# Designing an antibody Fv against molybdopterin-guanine dinucleotide biosynthesis protein B

The target, molybdopterin-guanine dinucleotide biosynthesis protein B from Bacillaceae: MAMGVNPVILQIVGYQNSGKTTLMCQLIEEATRHNLRVGTMKHHGHGGKPDSASLNKDSDKHYAAGAVASAVEGAGVLQLTAQLNQDDPEGLLAVLQAMPLDLILIEGYKHWPYPKVVLLKNQQDEKLLEQVNHTIAVVSLEERPQMTTYPVFLRGDEEQLLLWLVSYIRRQQHA

The starting Fv, numbered sequentially along each chain: VH: EVQLVESGGGLVQPGKSLKLSCEASGFKFEAFDMHWVRQAPGRGLESVAYITNYLGKTKYADAVKGRFTVSRDNAKNLLFLQMNILKSEDTAMYYCAREFMALDYWGQGTMVTVSS VL: DIQMTQSPSSLPASLGDRVTINCQASQDVRNLLNWYQQKPGKAPKLLIYYTKNLADGVPSRFSGSGSGRDSSFTISSLESEDIGSYYCQQDLYYPYTFGPGTKLEIK

All structures and binding outcomes here are computed predictions, not measurements.

## 1. CDR-H1, H3 and L3

What happens when heavy-chain Asp33Asn and Phe100Tyr join light-chain Leu92Phe and Tyr93His? Asp33 forms a salt bridge with target Arg171, and Phe100 lies against target Pro151, Phe153 and Trp164. Leu92 grazes target His34 and Arg170, while Tyr93 rests on Arg170.

The variant scores far below the starting design, which remains the reference, the best design so far. No reliable pose emerges. Losing the salt bridge may contribute, but the substitutions cannot be judged separately.

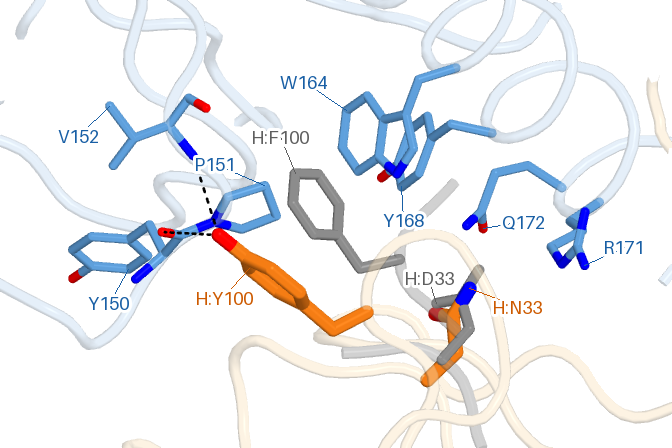
Heavy-chain Phe100Tyr and Asp33Asn near target Pro151, Trp164 and Arg171, with old side chains gray, new ones orange and target residues blue. Only one of the repeated predictions is pictured each time, with dashes for its possible hydrogen bonds; some don't hold up in repeat predictions, and the text doesn't count them.

## 2. Light-chain position 32

How does light-chain Leu32Phe fare alone? This CDR-L1 leucine touches Leu163 on a target helix.

Computed binding goes down sharply, and the reference stays. The model cannot place the variant with confidence, so no contacts explain why the ring fares poorly in this background.

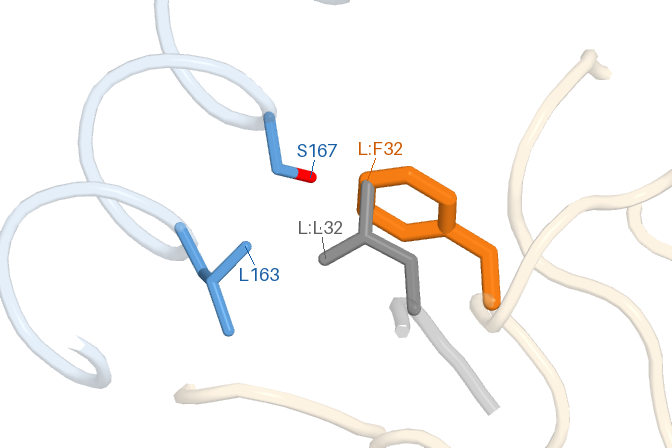
Light-chain Leu32Phe with target Leu163 and Ser167.

## 3. Heavy-chain position 31

What does heavy-chain Ala31Ile do? The CDR-H1 alanine sits against Tyr150 in a target loop.

The modelled interaction gets stronger, making this the new reference. Ile31 keeps the same partner, and its larger nonpolar side chain probably covers the ring better. The gain comes even though heavy-chain Asn53 loses its hydrogen bond to target Tyr168.

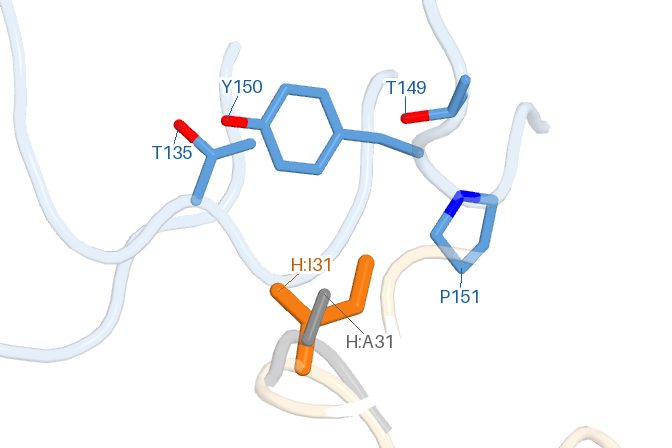
Heavy-chain Ala31Ile with target Thr149, Tyr150 and Pro151.

## 4. Three loops and the framework

What follows from heavy-chain Ile31Met and Thr52Val with light-chain Tyr49Phe and Leu92Gln? Ile31 meets target Tyr150, and Thr52 meets target Arg171 and Gln172. Framework Tyr49 only brushes target Gln160, as Leu92 does target His34 and Arg170.

The set is computed to be highly unfavorable and is dropped. With the pose uncertain, the cause cannot be traced.

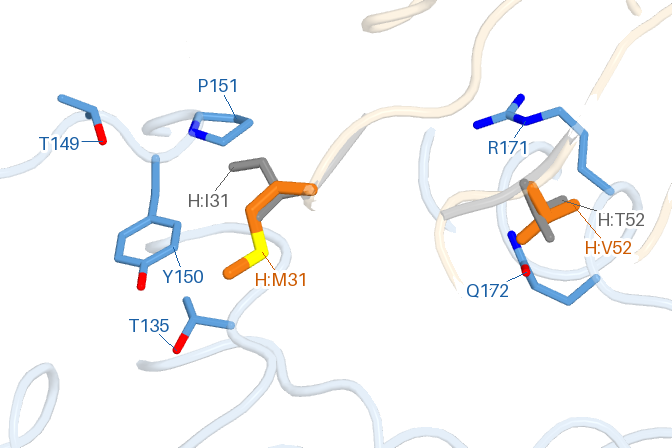
Heavy-chain Ile31Met and Thr52Val, overlaid on the reference pose, near target Tyr150, Arg171 and Gln172.

## 5. Across the light-chain loops

How do light-chain Asn31Arg, Leu32Met, Tyr50Pro and Tyr93Phe work together? Asn31 skims target Glu159 and Leu163, and Leu32 touches Leu163. Tyr50 spans target Gln160, Leu163 and Trp164, and Tyr93 contacts target Arg170.

This variant scores far below the reference, which is kept. Arg31 gains a salt bridge to Glu159, but light-chain Lys52 loses its own. Met32 extends to target His34 and Val166, and Phe93 stays on Arg170. Pro50 retains only Leu163, so reduced coverage of the helix may outweigh the gains.

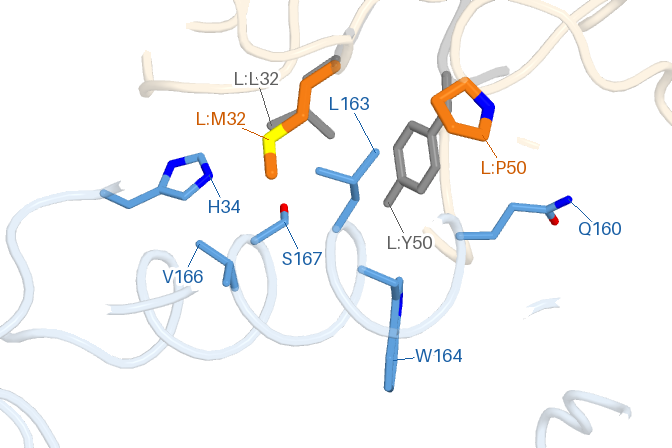
Light-chain Tyr50Pro and Leu32Met with target His34, Gln160, Leu163, Trp164 and Val166.

## 6. Heavy-chain positions 32 and 99

What is the effect of heavy-chain Phe32Tyr with Glu99Gln? Phe32 lies on target Pro151, and Glu99 in CDR-H3 makes a salt bridge with target Arg171.

Computed binding goes up, and the pair is carried forward. Tyr32 stays on Pro151. Gln99 still contacts Arg171 without the salt bridge, and light-chain Tyr96 now packs against that arginine. Heavy-chain Asp33 may supply enough negative charge by itself, though neither substitution can be credited alone.

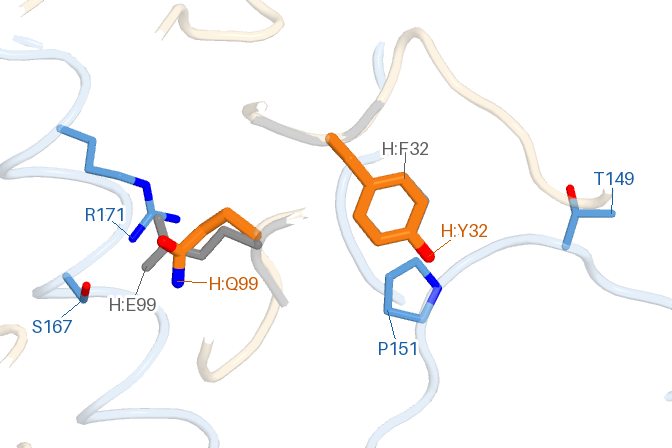
Heavy-chain Glu99Gln and Phe32Tyr with target Pro151 and Arg171.

## 7. CDR-H2 and H3

What comes of heavy-chain Tyr50Trp, Asn53Gln, Lys57Thr and Gln99Asp? Tyr50 and Gln99 flank target Arg171, with Tyr50 hydrogen bonding to its backbone. Lys57 bonds to the backbone of target Gln172, and Asn53 lightly contacts target Ile136, Tyr168 and Gln172.

The modelled interaction gets much weaker, leaving the reference in place. No dependable pose is found. Disturbed backbone hydrogen bonds are one possible cause.

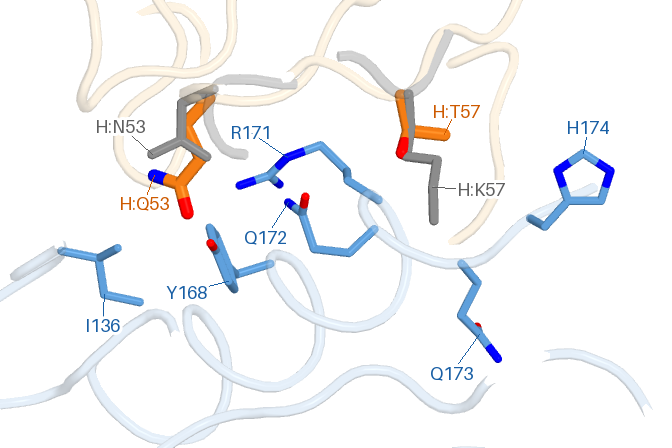
Heavy-chain Asn53Gln and Lys57Thr, overlaid on the reference pose, near target Ile136, Tyr168 and Gln172.

## 8. Light-chain position 50

What does light-chain Tyr50Pro do by itself? The CDR-L2 tyrosine covers target Gln160, Leu163 and Trp164.

It is computed to be strongly unfavorable and is not kept. Pro50 again reaches only Leu163. Heavy-chain Tyr54 gains a hydrogen bond to the backbone of target Pro113, but packing is lost between heavy-chain Thr52 and target Arg171, heavy-chain Met101 and target Phe153, and light-chain Leu32 and target Leu163. The broad ring appears to help seat both chains.

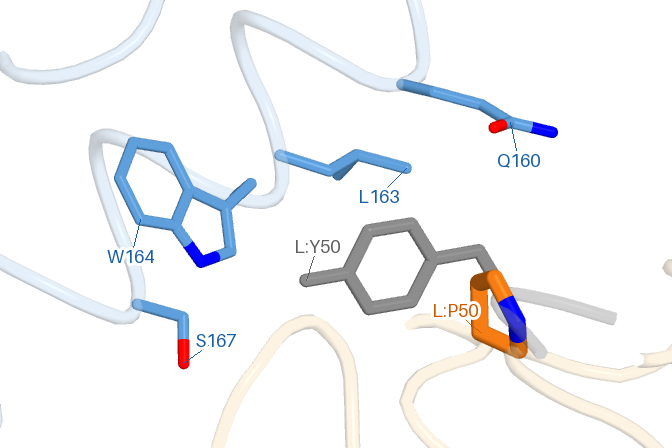
Light-chain Tyr50Pro with target Gln160, Leu163 and Trp164.

## 9. Tyrosines in CDR-H2 and L3

How does the design respond to heavy-chain Tyr54Glu with light-chain Tyr96Asp? In the reference, Tyr54 rests on target Pro115 and Tyr96 on target Arg171.

Computed binding goes down, so the reference stands. Glu54 hydrogen bonds to target His134, while Asp96 finds no lasting partner. Heavy-chain Leu55 takes over Pro115, and heavy-chain Asn53 replaces Asp33 in bonding to target Gln172. The lost aromatic packing probably counts for more than the added charges.

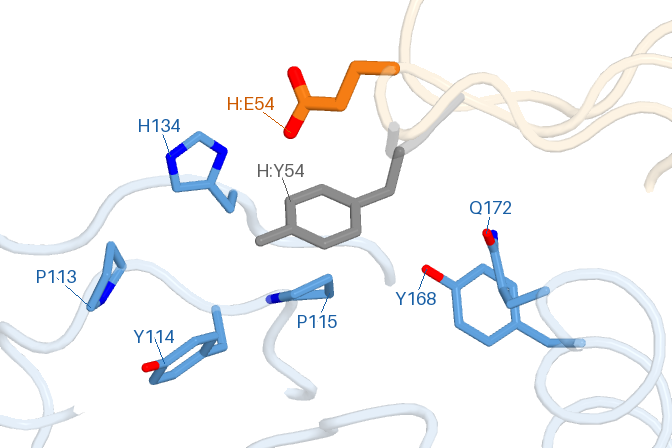
Heavy-chain Tyr54Glu with target Pro115 and His134.

## 10. Heavy-chain position 33

What about heavy-chain Asp33Ile? The aspartate pairs with target Arg171 and hydrogen bonds to target Gln172.

The variant scores far below the reference and is discarded, with no convincing pose. Isoleucine offers neither charge nor side-chain hydrogen bonds, which likely leaves the arginine poorly compensated.

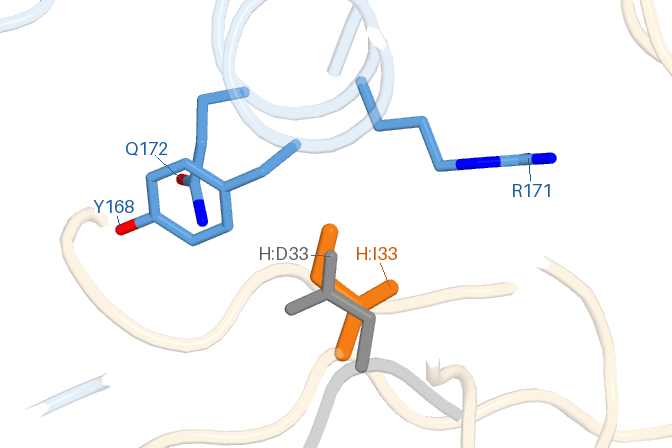
Heavy-chain Asp33Ile with target Tyr168, Arg171 and Gln172.

## 11. CDR-H1, L1 and L2

What results from heavy-chain Asp33Leu and His35Leu with light-chain Arg30Ser and Asn53Val? Asp33 engages target Arg171 and Gln172, and His35 grazes Arg171. Arg30 bonds to the backbone of target Arg33 and touches target His34, while Asn53 hydrogen bonds to target Gln160.

The modelled interaction becomes far weaker, and the reference holds. The pose is unresolved. Losing Asp33 could be enough, as variant 10 suggests, so little is learned about the other positions.

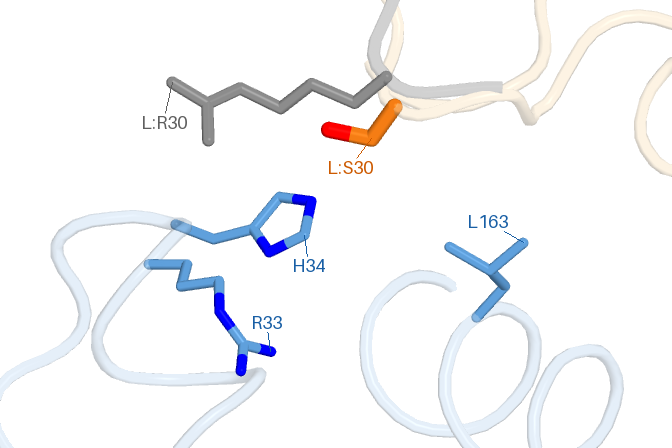
Light-chain Arg30Ser, overlaid on the reference pose, near target Arg33 and His34.

## 12. Light-chain position 93

How does light-chain Tyr93Thr compare? The CDR-L3 tyrosine leans on target Arg170.

Computed binding is about level, and the reference keeps its tyrosine. Thr93 hydrogen bonds to Arg170, apparently a fair exchange for the ring's packing.

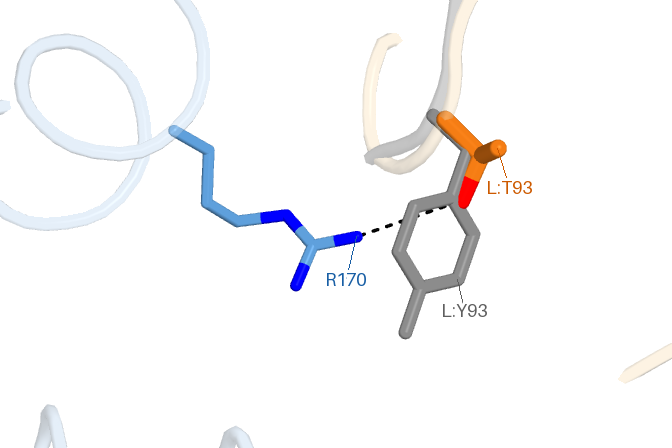
Light-chain Tyr93Thr with target Arg170.

## 13. CDR-H2 and L1

What happens with heavy-chain Thr52Leu, Tyr54Trp and Lys57Thr plus light-chain Asn31His? Thr52 touches target Arg171 and hydrogen bonds to target Gln172, whose backbone bonds to Lys57. Tyr54 sits on target Pro115, and Asn31 brushes target Glu159 and Leu163.

The combination is computed to be very unfavorable and is set aside. Trp54 spreads onto target His134 and Ile136, Thr57 meets target Ala175, Leu52 keeps its packing, and His31 hardly engages. Gln172 loses its hydrogen bonds from heavy-chain positions 33, 52 and 57. Light-chain Leu92 gains target Arg170, but light-chain Leu32 and Tyr50 slip off target Leu163 and Gln160, respectively. The added bulk seemingly cannot repay these losses.

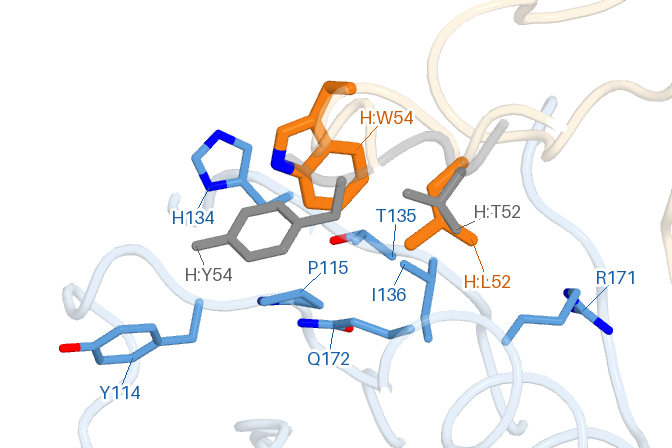
Heavy-chain Tyr54Trp and Thr52Leu with target Pro115, His134, Ile136, Arg171 and Gln172.

## 14. CDR-H1, H3 and L1

How do heavy-chain Lys28Leu and Met101Gln fare with light-chain Asn31Lys and Leu32Phe? Lys28 lies along target Thr149 and Tyr150, and Met101 contacts target Phe153, Gln160 and Trp164. Asn31 skims target Glu159 and Leu163, and Leu32 touches Leu163.

The variant scores above the reference and replaces it. Leu28 keeps the same partners, while Gln101 retains only Trp164. Lys31 forms a salt bridge with Glu159 and lies against Leu163, and Phe32 spans Leu163 and target His34. Heavy-chain Asn53 and Leu55 engage target Gln172 as Asp33 releases it, and heavy-chain Tyr54 moves from target Pro115 to bond with His134.

The new CDR-L1 contacts may help, but no substitution is isolated. Leu32Phe scored far lower alone in variant 2, so its effect seems to depend on the surrounding sequence.

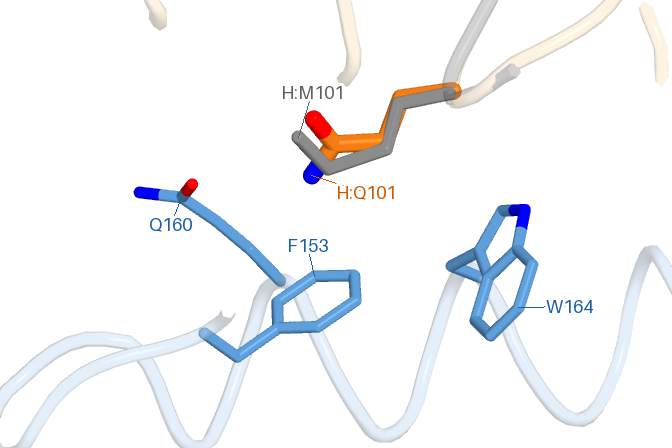
Heavy-chain Met101Gln with target Phe153, Gln160 and Trp164.

## 15. CDR-H3, L2 and L3

What follows when heavy-chain Phe100Val joins light-chain Tyr50Lys, Leu92Phe and Tyr96Glu? Phe100 contacts target Pro151, Phe153 and Trp164. Tyr50 covers target Gln160, Leu163 and Trp164 and bonds to the tryptophan's backbone. Leu92 touches target Arg170, also bonding to it through its own backbone, and Tyr96 lies on target Arg171.

Computed binding drops steeply, and the reference is unchanged. The model settles on no trustworthy pose, plausibly because several interface rings disappear at once.

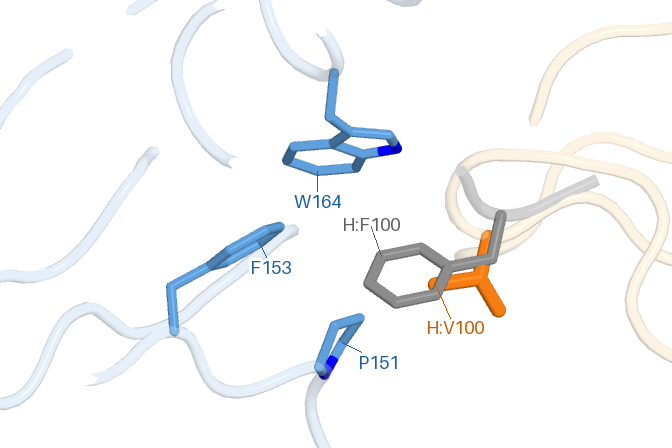
Heavy-chain Phe100Val, overlaid on the reference pose, near target Pro151, Phe153 and Trp164.

## 16. Heavy-chain position 100

What does heavy-chain Phe100Leu do alone? The phenylalanine nestles against target Pro151, Phe153 and Trp164.

The modelled interaction gets much weaker, so Phe100 stays. The variant cannot be placed reliably. Leucine is also nonpolar, which suggests that the ring's size and flat shape matter here.

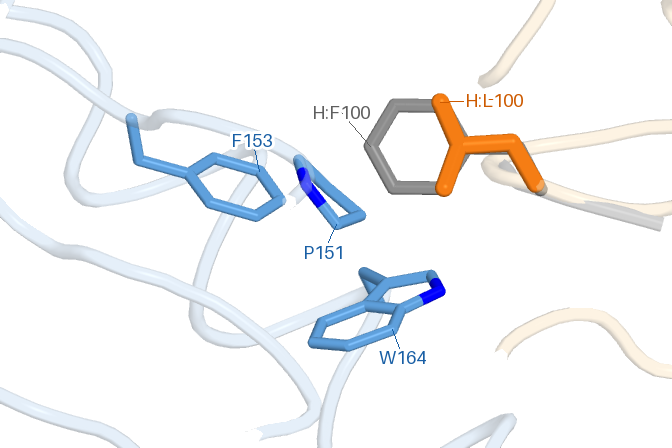
Heavy-chain Phe100Leu, overlaid on the reference pose, near target Pro151, Phe153 and Trp164.

## What the predictions favor

Variant 14 is the best design, scoring far above the start with a confidently predicted interface. It carries heavy-chain Lys28Leu, Ala31Ile, Phe32Tyr, Glu99Gln and Met101Gln, and light-chain Asn31Lys and Leu32Phe.

Its sequence: VH: EVQLVESGGGLVQPGKSLKLSCEASGFLFEIYDMHWVRQAPGRGLESVAYITNYLGKTKYADAVKGRFTVSRDNAKNLLFLQMNILKSEDTAMYYCARQFQALDYWGQGTMVTVSS VL: DIQMTQSPSSLPASLGDRVTINCQASQDVRKFLNWYQQKPGKAPKLLIYYTKNLADGVPSRFSGSGSGRDSSFTISSLESEDIGSYYCQQDLYYPYTFGPGTKLEIK

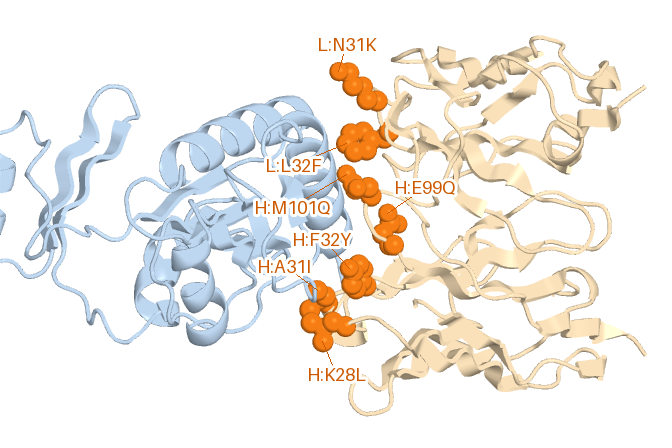
The final complex, with the target pale blue, the binder pale orange and side chains that differ from the start as orange spheres.

The predictions favor aromatic rings around target Trp164: heavy-chain Phe100 toward target Pro151 and Phe153, and light-chain Tyr50 along target Gln160 and Leu163. Beside target Tyr150, isoleucine is preferred to alanine at heavy-chain position 31.

Target Arg171 appears to want the negative charge of heavy-chain Asp33, with heavy-chain Tyr50 and light-chain Tyr96 packed around it. A second acid at heavy-chain position 99 is dispensable. The best design also offers polar CDR-H2 side chains to target Gln172 and light-chain lysines to target Glu159, though neither feature is tested alone. Near target Arg170, light-chain position 93 accepts tyrosine or threonine.

The predictions argue against replacing heavy-chain Asp33 with a nonpolar residue, shrinking heavy-chain Phe100 or light-chain Tyr50, and giving up established hydrogen bonds or ring packing for extra bulk or charge.